# Mutating a minibinder against a CGNR zinc finger protein

The starting design was a 72-residue minibinder modelled against a zinc finger CGNR domain-containing protein from an unclassified Methylosinus, possibly a single domain of that protein.

Target sequence: MGARGGDRWFEQATKVELKSAWETRAALRELFDKISAGEAISARRLEPIDRLLGSVAIRERLILRDGHVALAEEARIEKDVVATTVARDFAQFVCEAEPARMKRCANPACSMVFYDRGRNNIRRWCTMAICGNRDKVAQYRAHKAREK

Starting binder sequence: MEDFEDDREKLNELFKEYNRNSVKELGSFFFRFTTFPPSNDEIMIEVVDFLKKAIKRLLERHERRERERERR

Modelled complex:
């Protein structure tokens, strides 16, 4: 953890990165929600994410691989590495994702989103061990209260 | 259970998954970045720090694998 020796580092890099992280998180979650709902996507909604992608430098390299000539790609990210990496990862994901598998956790107290990779696309919670069991306990208690 | 402790448990599970080198699926960074509750700057700082380290480890591992393929 960088916190022990990182007060100066935190104040400079982490504050700037924190603002960018919150803004990026909000933009990505809004786009996720609209895609999952099948809503129209405006070019304006893509702009914050596309701006981050535009900071990625992709360079082609001619290399030797096991003694043979190969063409390789190298992606370089010079600044705002976390936000840009997350945005790039999201862009690759969302272009291949099935919107019907993009879901918000069914527990109303939970803000998590997930991608249902199950065969039948029936997953309802981000994790059964936490949110699924909490919902079952809450339904049981509500049912018992009504029976009295 | 309090929402803060739930958020911690979820974050710990996400970090455990990453430490097992399970970041092979598209969206892994996105989901780890966006799935925890948004209410606390301290948690966001921890996620940012974790992701910085995770990205560095992935880049270093990738460079080692490329060098292994290029030798001889």

Binder helix 2 laid F29, F30, F31 and F33 against a largely hydrophobic surface that included target L28, F32, V86, F90 and F93. The binder backbone from G27 to F30 hydrogen-bonded to target D89. Helix 3 ran along target W9, L18, W22 and V82, while helix 1 reached target M112 and I130.

None of these binders was made or assayed, so all structures and binding effects are predictions. Each candidate was built on the working design, the best binder up to that point, and compared with it.

## 1. E25P+L26P+F36V

Binder E25 formed a salt bridge with target R117, and its loop neighbor L26 lay against target Q92 and F93 with a backbone hydrogen bond to R117. The F36 backbone bonded to target R25. Predicted affinity after E25P+L26P+F36V fell sharply, and no reliable pose emerged. Consecutive prolines remove backbone NH groups and restrict a loop, which may have disturbed the approach to helix 2.

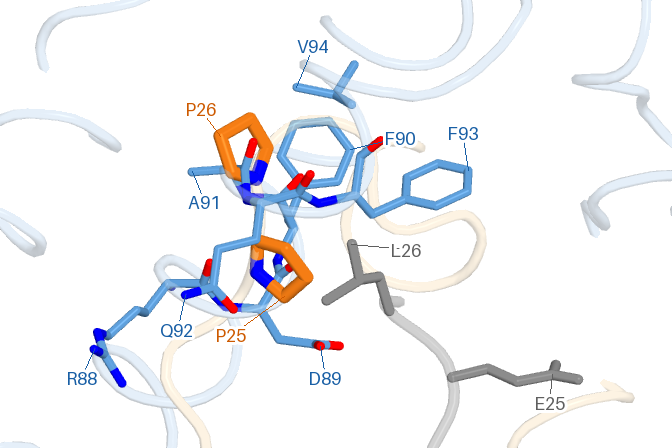
L26P and E25P, overlaid on the earlier pose near target D89, Q92 and F93, with old side chains gray, new ones orange and target residues blue. The close-ups each come from a single predicted structure, whose polar contacts are dashed; the text follows the consensus of the predictions, so the two can differ.

## 2. E9M+L26V

Binder E9, in helix 1, only grazed target I130, while L26 rested on target Q92 and F93. With E9M+L26V, the modelled binder appeared to bind about as tightly, and the working design stayed. M9 found no lasting partner. V26 kept the packing without the backbone bond to target R117, suggesting that a smaller hydrophobic residue suffices here.

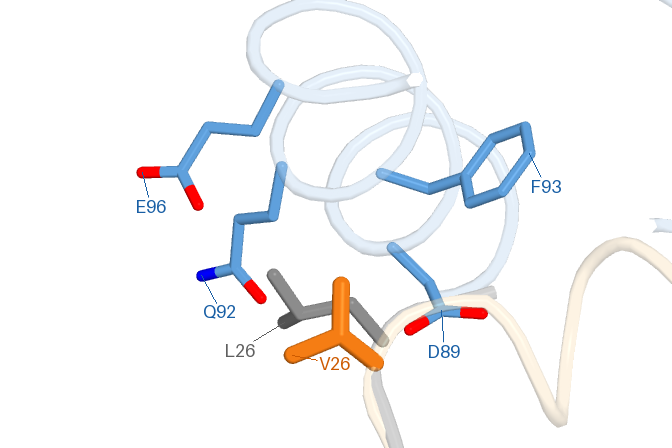
L26V beside target Q92, F93 and E96.

## 3. F33L+D41N+K52H

Binder F33 sat among target A21, T24, R25 and V86. In helix 3, D41 touched target L18 and hydrogen-bonded to W22, while K52 lay on target W9 and V82 and paired with E17. Given F33L+D41N+K52H, the binder was expected to bind worse. Its placement was uncertain, leaving the cause open, though a short, mostly neutral histidine would struggle to replace lysine's salt bridge.

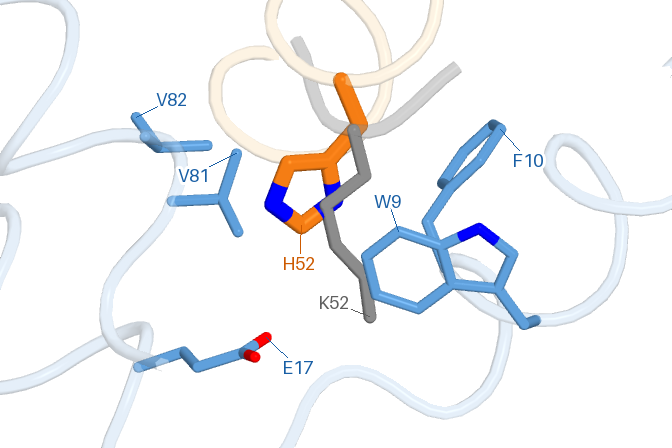
K52H with target W9, E17 and V82.

## 4. D6S+L26N+D41N

Binder D6 brushed target I130 and R134, L26 covered target Q92 and F93, and D41 bonded to target W22. The prediction for D6S+L26N+D41N was a much worse binder, with no dependable pose. Polar asparagine may suit the face of target F93 less well than leucine or valine, and D41N may have weakened the bond to the tryptophan NH.

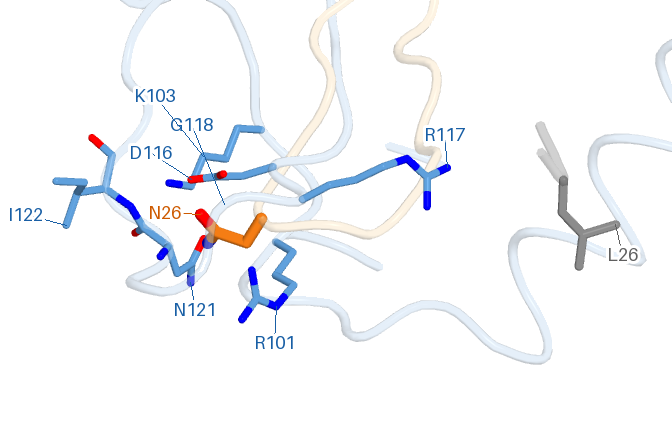
L26N, overlaid on the earlier pose near target D116, R117 and G118.

## 5. E25L+F33N+D49E

Binder E25 paired with target R117, F33 contacted target A21, T24, R25 and V86, and D49 in helix 3 leaned on target W9. The E25L+F33N+D49E variant lost a great deal of predicted affinity and could not be placed with confidence. Removing a salt bridge and putting an amide on a largely nonpolar patch could both have contributed.

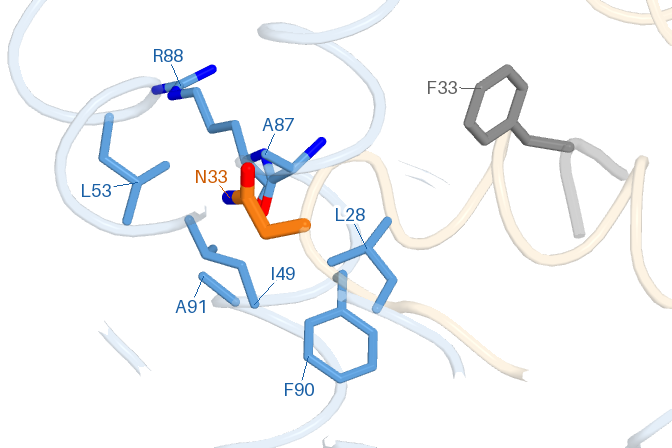
F33N, overlaid on the earlier pose near target L28, A87 and F90.

## 6. F33E+D41I+I45K

Binder F33 lay between target A21 and V86, D41 and I45 both touched target L18, and D41 also bonded to target W22. Of the working design and F33E+D41I+I45K, the predicted better binder was the working design, by far. The variant had no convincing pose. Charges had replaced hydrophobic contacts, and isoleucine cannot accept D41's side-chain hydrogen bond, so several causes were plausible.

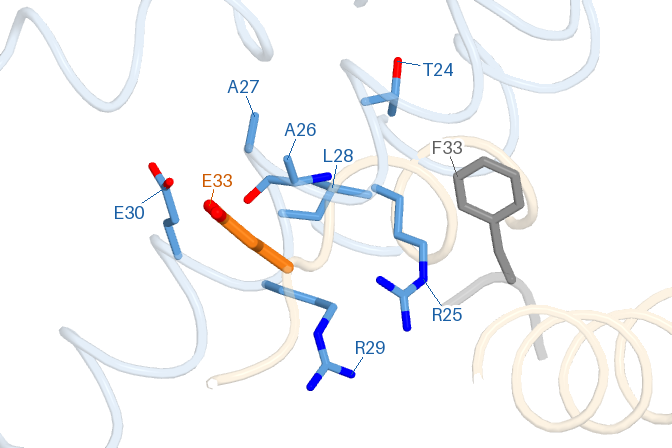
F33E, overlaid on the earlier pose near target T24, R25 and L28.

## 7. D41N+K52F

Binder D41 accepted a hydrogen bond from target W22, and K52 reached across target W9 and V82 to E17. Computed affinity following D41N+K52F dropped steeply, with no trustworthy pose. Phenylalanine offers a hydrophobic surface but cannot pair with glutamate. However, D41N had also been in candidates 3 and 4, so the loss could not be pinned on position 52.

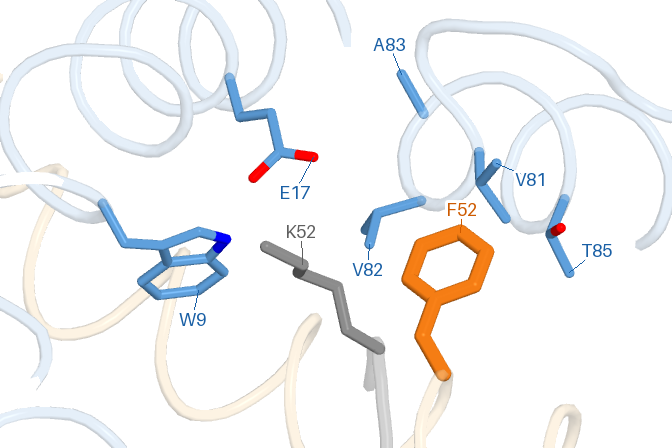
K52F, overlaid on the earlier pose near target W9, E17 and V82.

## 8. M44L+I45T+R69Q

In helix 3, binder M44 nestled among target L18, A21, W22 and R25, I45 touched target L18, and R69 sat close to the similarly charged target R65. With M44L+I45T+R69Q, the binder appeared in the prediction to bind far less tightly, and its position was unresolved. Any relief of charge repulsion may have been outweighed by poorer packing around target L18, since leucine is less adaptable than methionine and threonine more polar than isoleucine.

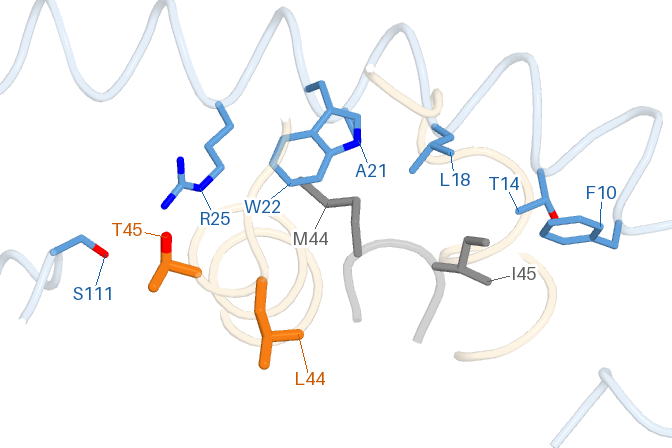
M44L and I45T, overlaid on the earlier pose near target L18, A21 and W22.

## 9. D6G+F33S+P38A

Binder D6 made only glancing contact with target I130 and R134. F33 covered target A21, T24, R25 and V86, and loop residue P38 rested on target W22 and R25. Given D6G+F33S+P38A, the binder was expected to bind much worse, and no clear pose was found. Smaller side chains probably left the surface around target R25 poorly covered, and losing proline may have loosened the loop.

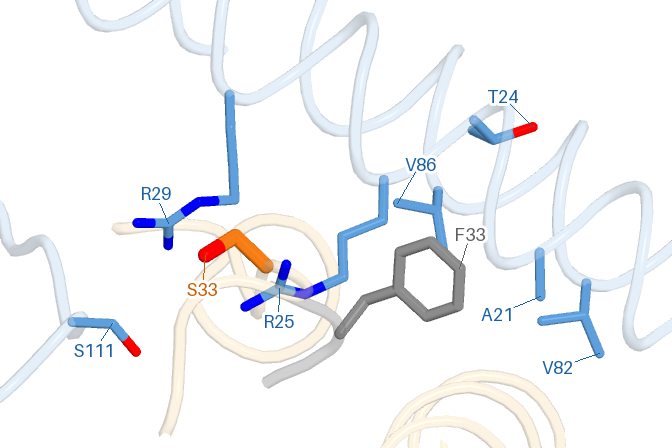
F33S, overlaid on the earlier pose near target A21, R25 and V86.

## 10. K10R+S28E

Binder K10, in helix 1, lay against target M112 and I130, and S28 bonded to target D89 through its backbone. For K10R+S28E, the prediction was essentially no change in binding, and neither mutation was kept. R10 moved to target C110, near the positive R134, while binder R72 gained a salt bridge to target D66. E28 retained the D89 bond, presumably because it does not use the side chain.

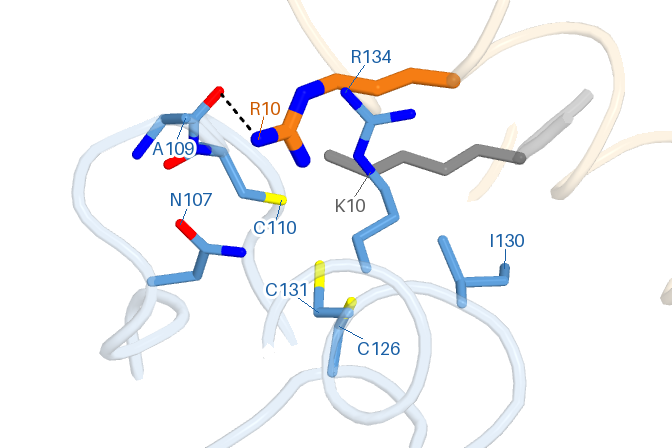
K10R among target C110, I130 and R134.

## 11. F30M+T35N+D49N

Binder F30 touched target L28, F32 and F90 and bonded to D89 through its backbone. T35, also in helix 2, lay on target M112 and V113, and D49 on target W9. The F30M+T35N+D49N variant gained predicted affinity and became the working design.

M30 kept the D89 bond and settled against target F90 and F93. N35 held its packing and added a hydrogen bond to the target V113 backbone, while N49 bonded to target Q12 and the A13 backbone. An asparagine side chain can both donate and accept hydrogen bonds, which may suit these exposed backbone groups, but no mutation could be credited individually.

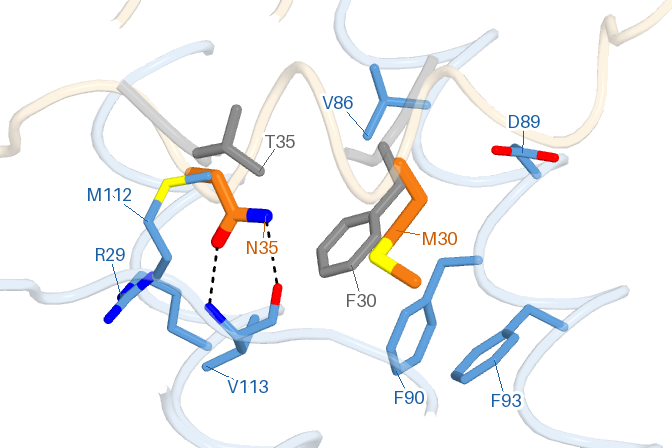
F30M and T35N with target F90, F93, M112 and V113.

## 12. I55V+K56R

In helix 3, binder I55 contacted target F10, V81, V82 and T85, and K56 touched target F10. Between the working design and I55V+K56R, the prediction favored the working design. R56 still met target F10, but V55 kept only its F10 contact, and binder K10 left target M112. Valine was probably too short to span the patch, although K56R may have contributed.

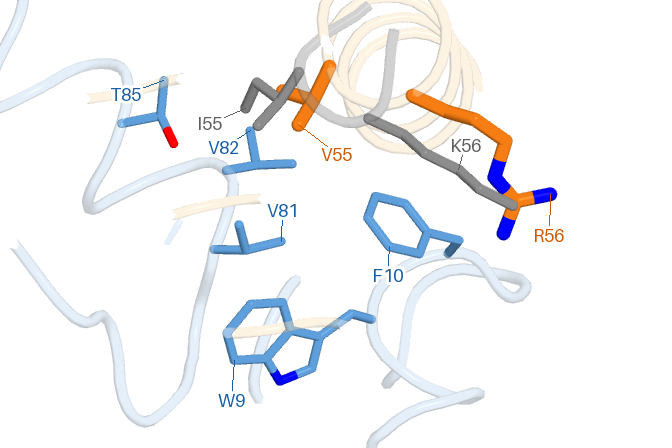
I55V and K56R with target F10, V81, V82 and T85.

## 13. F33W+L59V

Binder F33 now touched target A21, T24, R25, L28, V82 and V86, while L59 in helix 3 met target A3 and W9. Predicted affinity after F33W+L59V decreased. W33 held no stable contact and V59 only skimmed target W9. Binder S28 also lost its bond to target D89, and V48 its contact with target V82. Tryptophan may have been too bulky to seat without disturbing its neighbors.

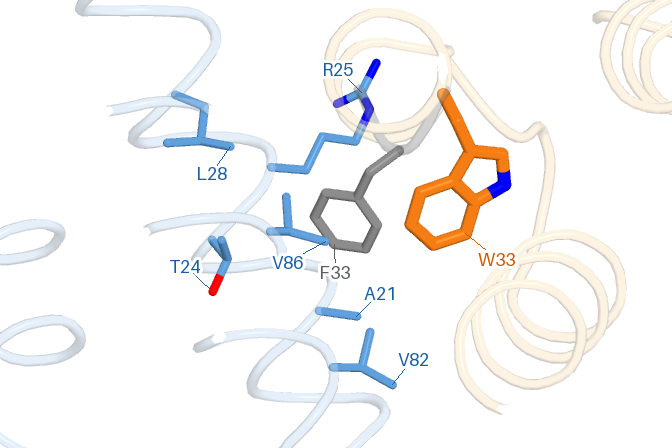
F33W with target A21, T24, L28 and V86.

## 14. F33H+F36W+D41V

Binder F33 occupied the patch around target T24 and V86, F36 lay on target R25 and bonded to it through the backbone, and D41 bonded to target W22. With F33H+F36W+D41V, modelled binding appeared far weaker, and the pose was unreliable. A more polar ring at 33, extra bulk at 36 and the missing acceptor at 41 were all possible causes.

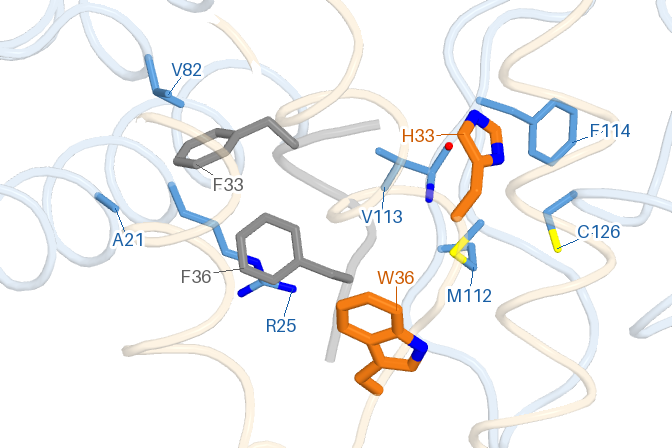
F33H and F36W, overlaid on the earlier pose near target A21, R25 and V82.

## 15. F33L+T34A

Binder F33 spanned the surface from target A21 to V86, and T34 made backbone hydrogen bonds to target R25 and R29. Given F33L+T34A, the binder was expected to bind no differently, so the working design stood. L33 touched target T24, R25 and V86 and added a backbone bond to R25, while A34 kept the existing bonds. Position 33 apparently needed no aromatic ring, which shifted suspicion in candidate 3 toward D41N and K52H.

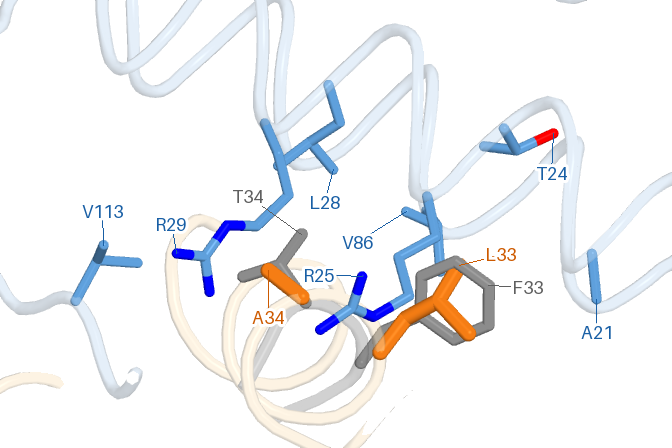
F33L and T34A with target T24, R25, R29 and V86.

## 16. G27L+E66K

Binder G27, just before helix 2, now lay at the edge of contact with target D89, and E66 in helix 3 formed a salt bridge with target R65. The prediction for G27L+E66K was a worse binder. L27 reached target F93, but binder S28 and F29 lost their backbone bonds to D89, and K66 sat near the positive target R61. Glycine may permit the turn that presents the backbone to D89, though the charge reversal could also explain the loss.

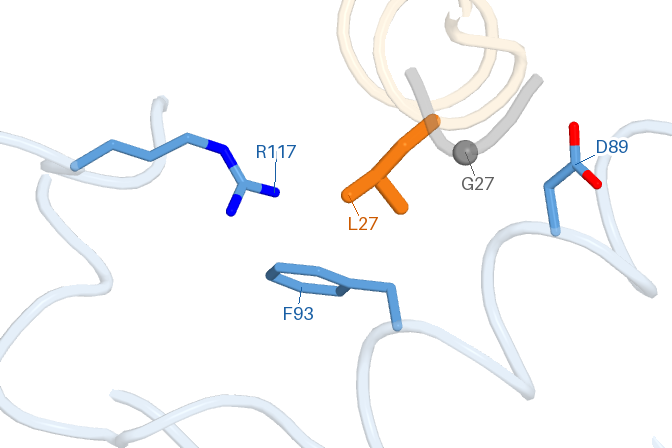
G27L with target D89, F93 and R117.

## 17. K10L+F36V+S39G

Binder K10 lay on target M112 and I130. In the loop after helix 2, F36 contacted target R25 and S39 grazed target W22. The K10L+F36V+S39G variant gained computed affinity and was carried forward.

L10 packed against target I130 and C131, V36 reached target W22 while keeping the backbone bond to R25, and G39 remained peripheral. Leucine plausibly suited a nonpolar patch near target R134 better than lysine or arginine, although its effect was not isolated. The presence of F36V here also pointed toward the prolines as the problem in candidate 1.

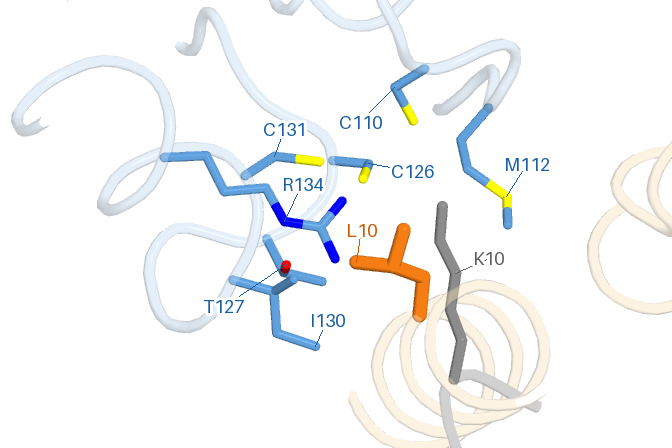
K10L with target M112, I130, C131 and R134.

## 18. V36A+N49E+I55E

Binder V36 touched target W22 and bonded to R25, N49 bonded to target Q12 and A13, and I55 covered target F10, V81, V82 and T85. Of the working design and V36A+N49E+I55E, the working design was predicted to bind better.

A36 preserved its contacts, but E49 had no consistent partner and E55 scarcely reached target V81. The pose shifted, separating binder V48 from target A13 and K52 from target W9. Glutamate probably failed both to replace the hydrogen-bond donor at 49 and to cover the hydrophobic patch at 55.

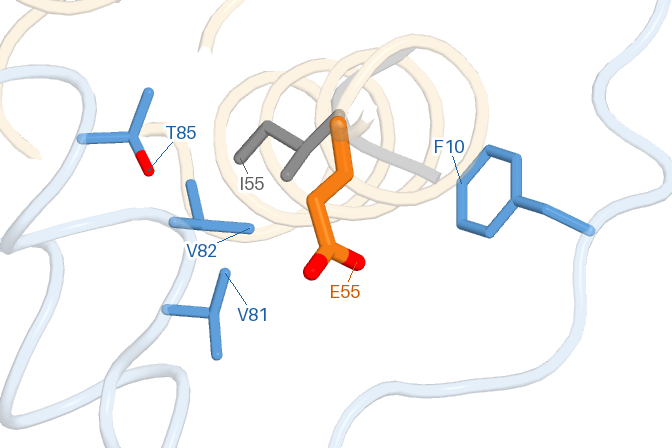
I55E with target F10, V81, V82 and T85.

## 19. F33L+V48I

Binder F33 contacted target A21, T24, R25, L28, V82 and V86, while V48 in helix 3 touched only target A13. Predicted affinity following F33L+V48I increased, and both mutations were kept.

L33 rested on target T24 and V86, and I48 extended across target A13, L18 and A21. Because F33L had been neutral alongside T34A, isoleucine's extra reach was the likelier source of the gain. The two may also have cooperated, with I48 taking over the A21 contact that F33 gave up.

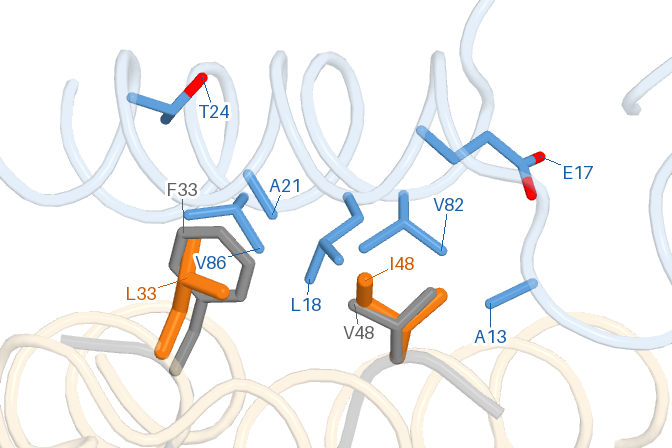
F33L and V48I with target A13, L18, A21, T24 and V86.

## The resulting design

Candidate 19 was the best overall, carrying K10L+F30M+F33L+T35N+F36V+S39G+V48I+D49N. It was predicted to bind far better than the starting design, and its interface was modelled with confidence.

Final binder sequence: MEDFEDDRELLNELFKEYNRNSVKELGSFMFRLTNVPPGNDEIMIEVINFLKKAIKRLLERHERRERERERR

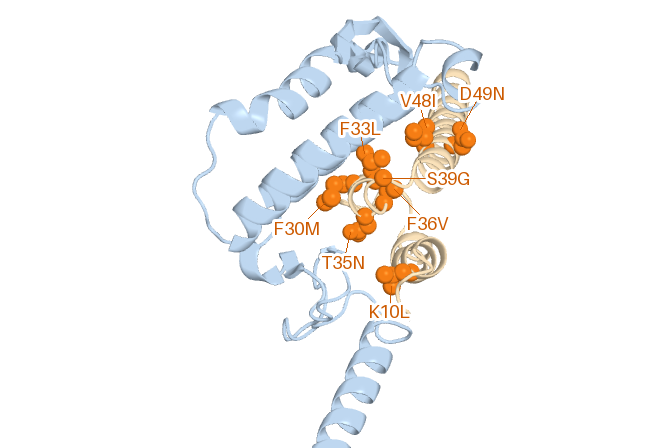
The whole final complex, with the target pale blue, the binder pale orange and side chains that differ from the start as orange spheres.

## What this target wants from a binder

The predictions favor a hydrophobic helix 2 held at both ends by backbone hydrogen bonds. Binder residues 27 to 30 meet target D89, and 34 and 36 meet target R25. Between these anchors, binder F29, M30 and F31 cover the surface around target V86, F90 and F93. Position 33 accepts leucine or phenylalanine, whereas every candidate with a polar residue or tryptophan there fared worse.

Elsewhere, the models favor aliphatic binder side chains of sufficient reach: leucine at 10 against target I130 and C131, leucine or valine at 26 against target F93, M44, I45 and I48 around target L18, and I55 across target F10, V81 and V82. The favored polar residues have specific partners: binder N35 with the target V113 backbone, D41 with target W22, N49 with target Q12 and A13, and K52 with target E17.

The predictions argue against prolines at binder 25 and 26, bulk at 27, replacing D41 or K52, shortening I55, and putting charges on the hydrophobic patches. Every candidate combined mutations, so these preferences for individual positions remain inferences.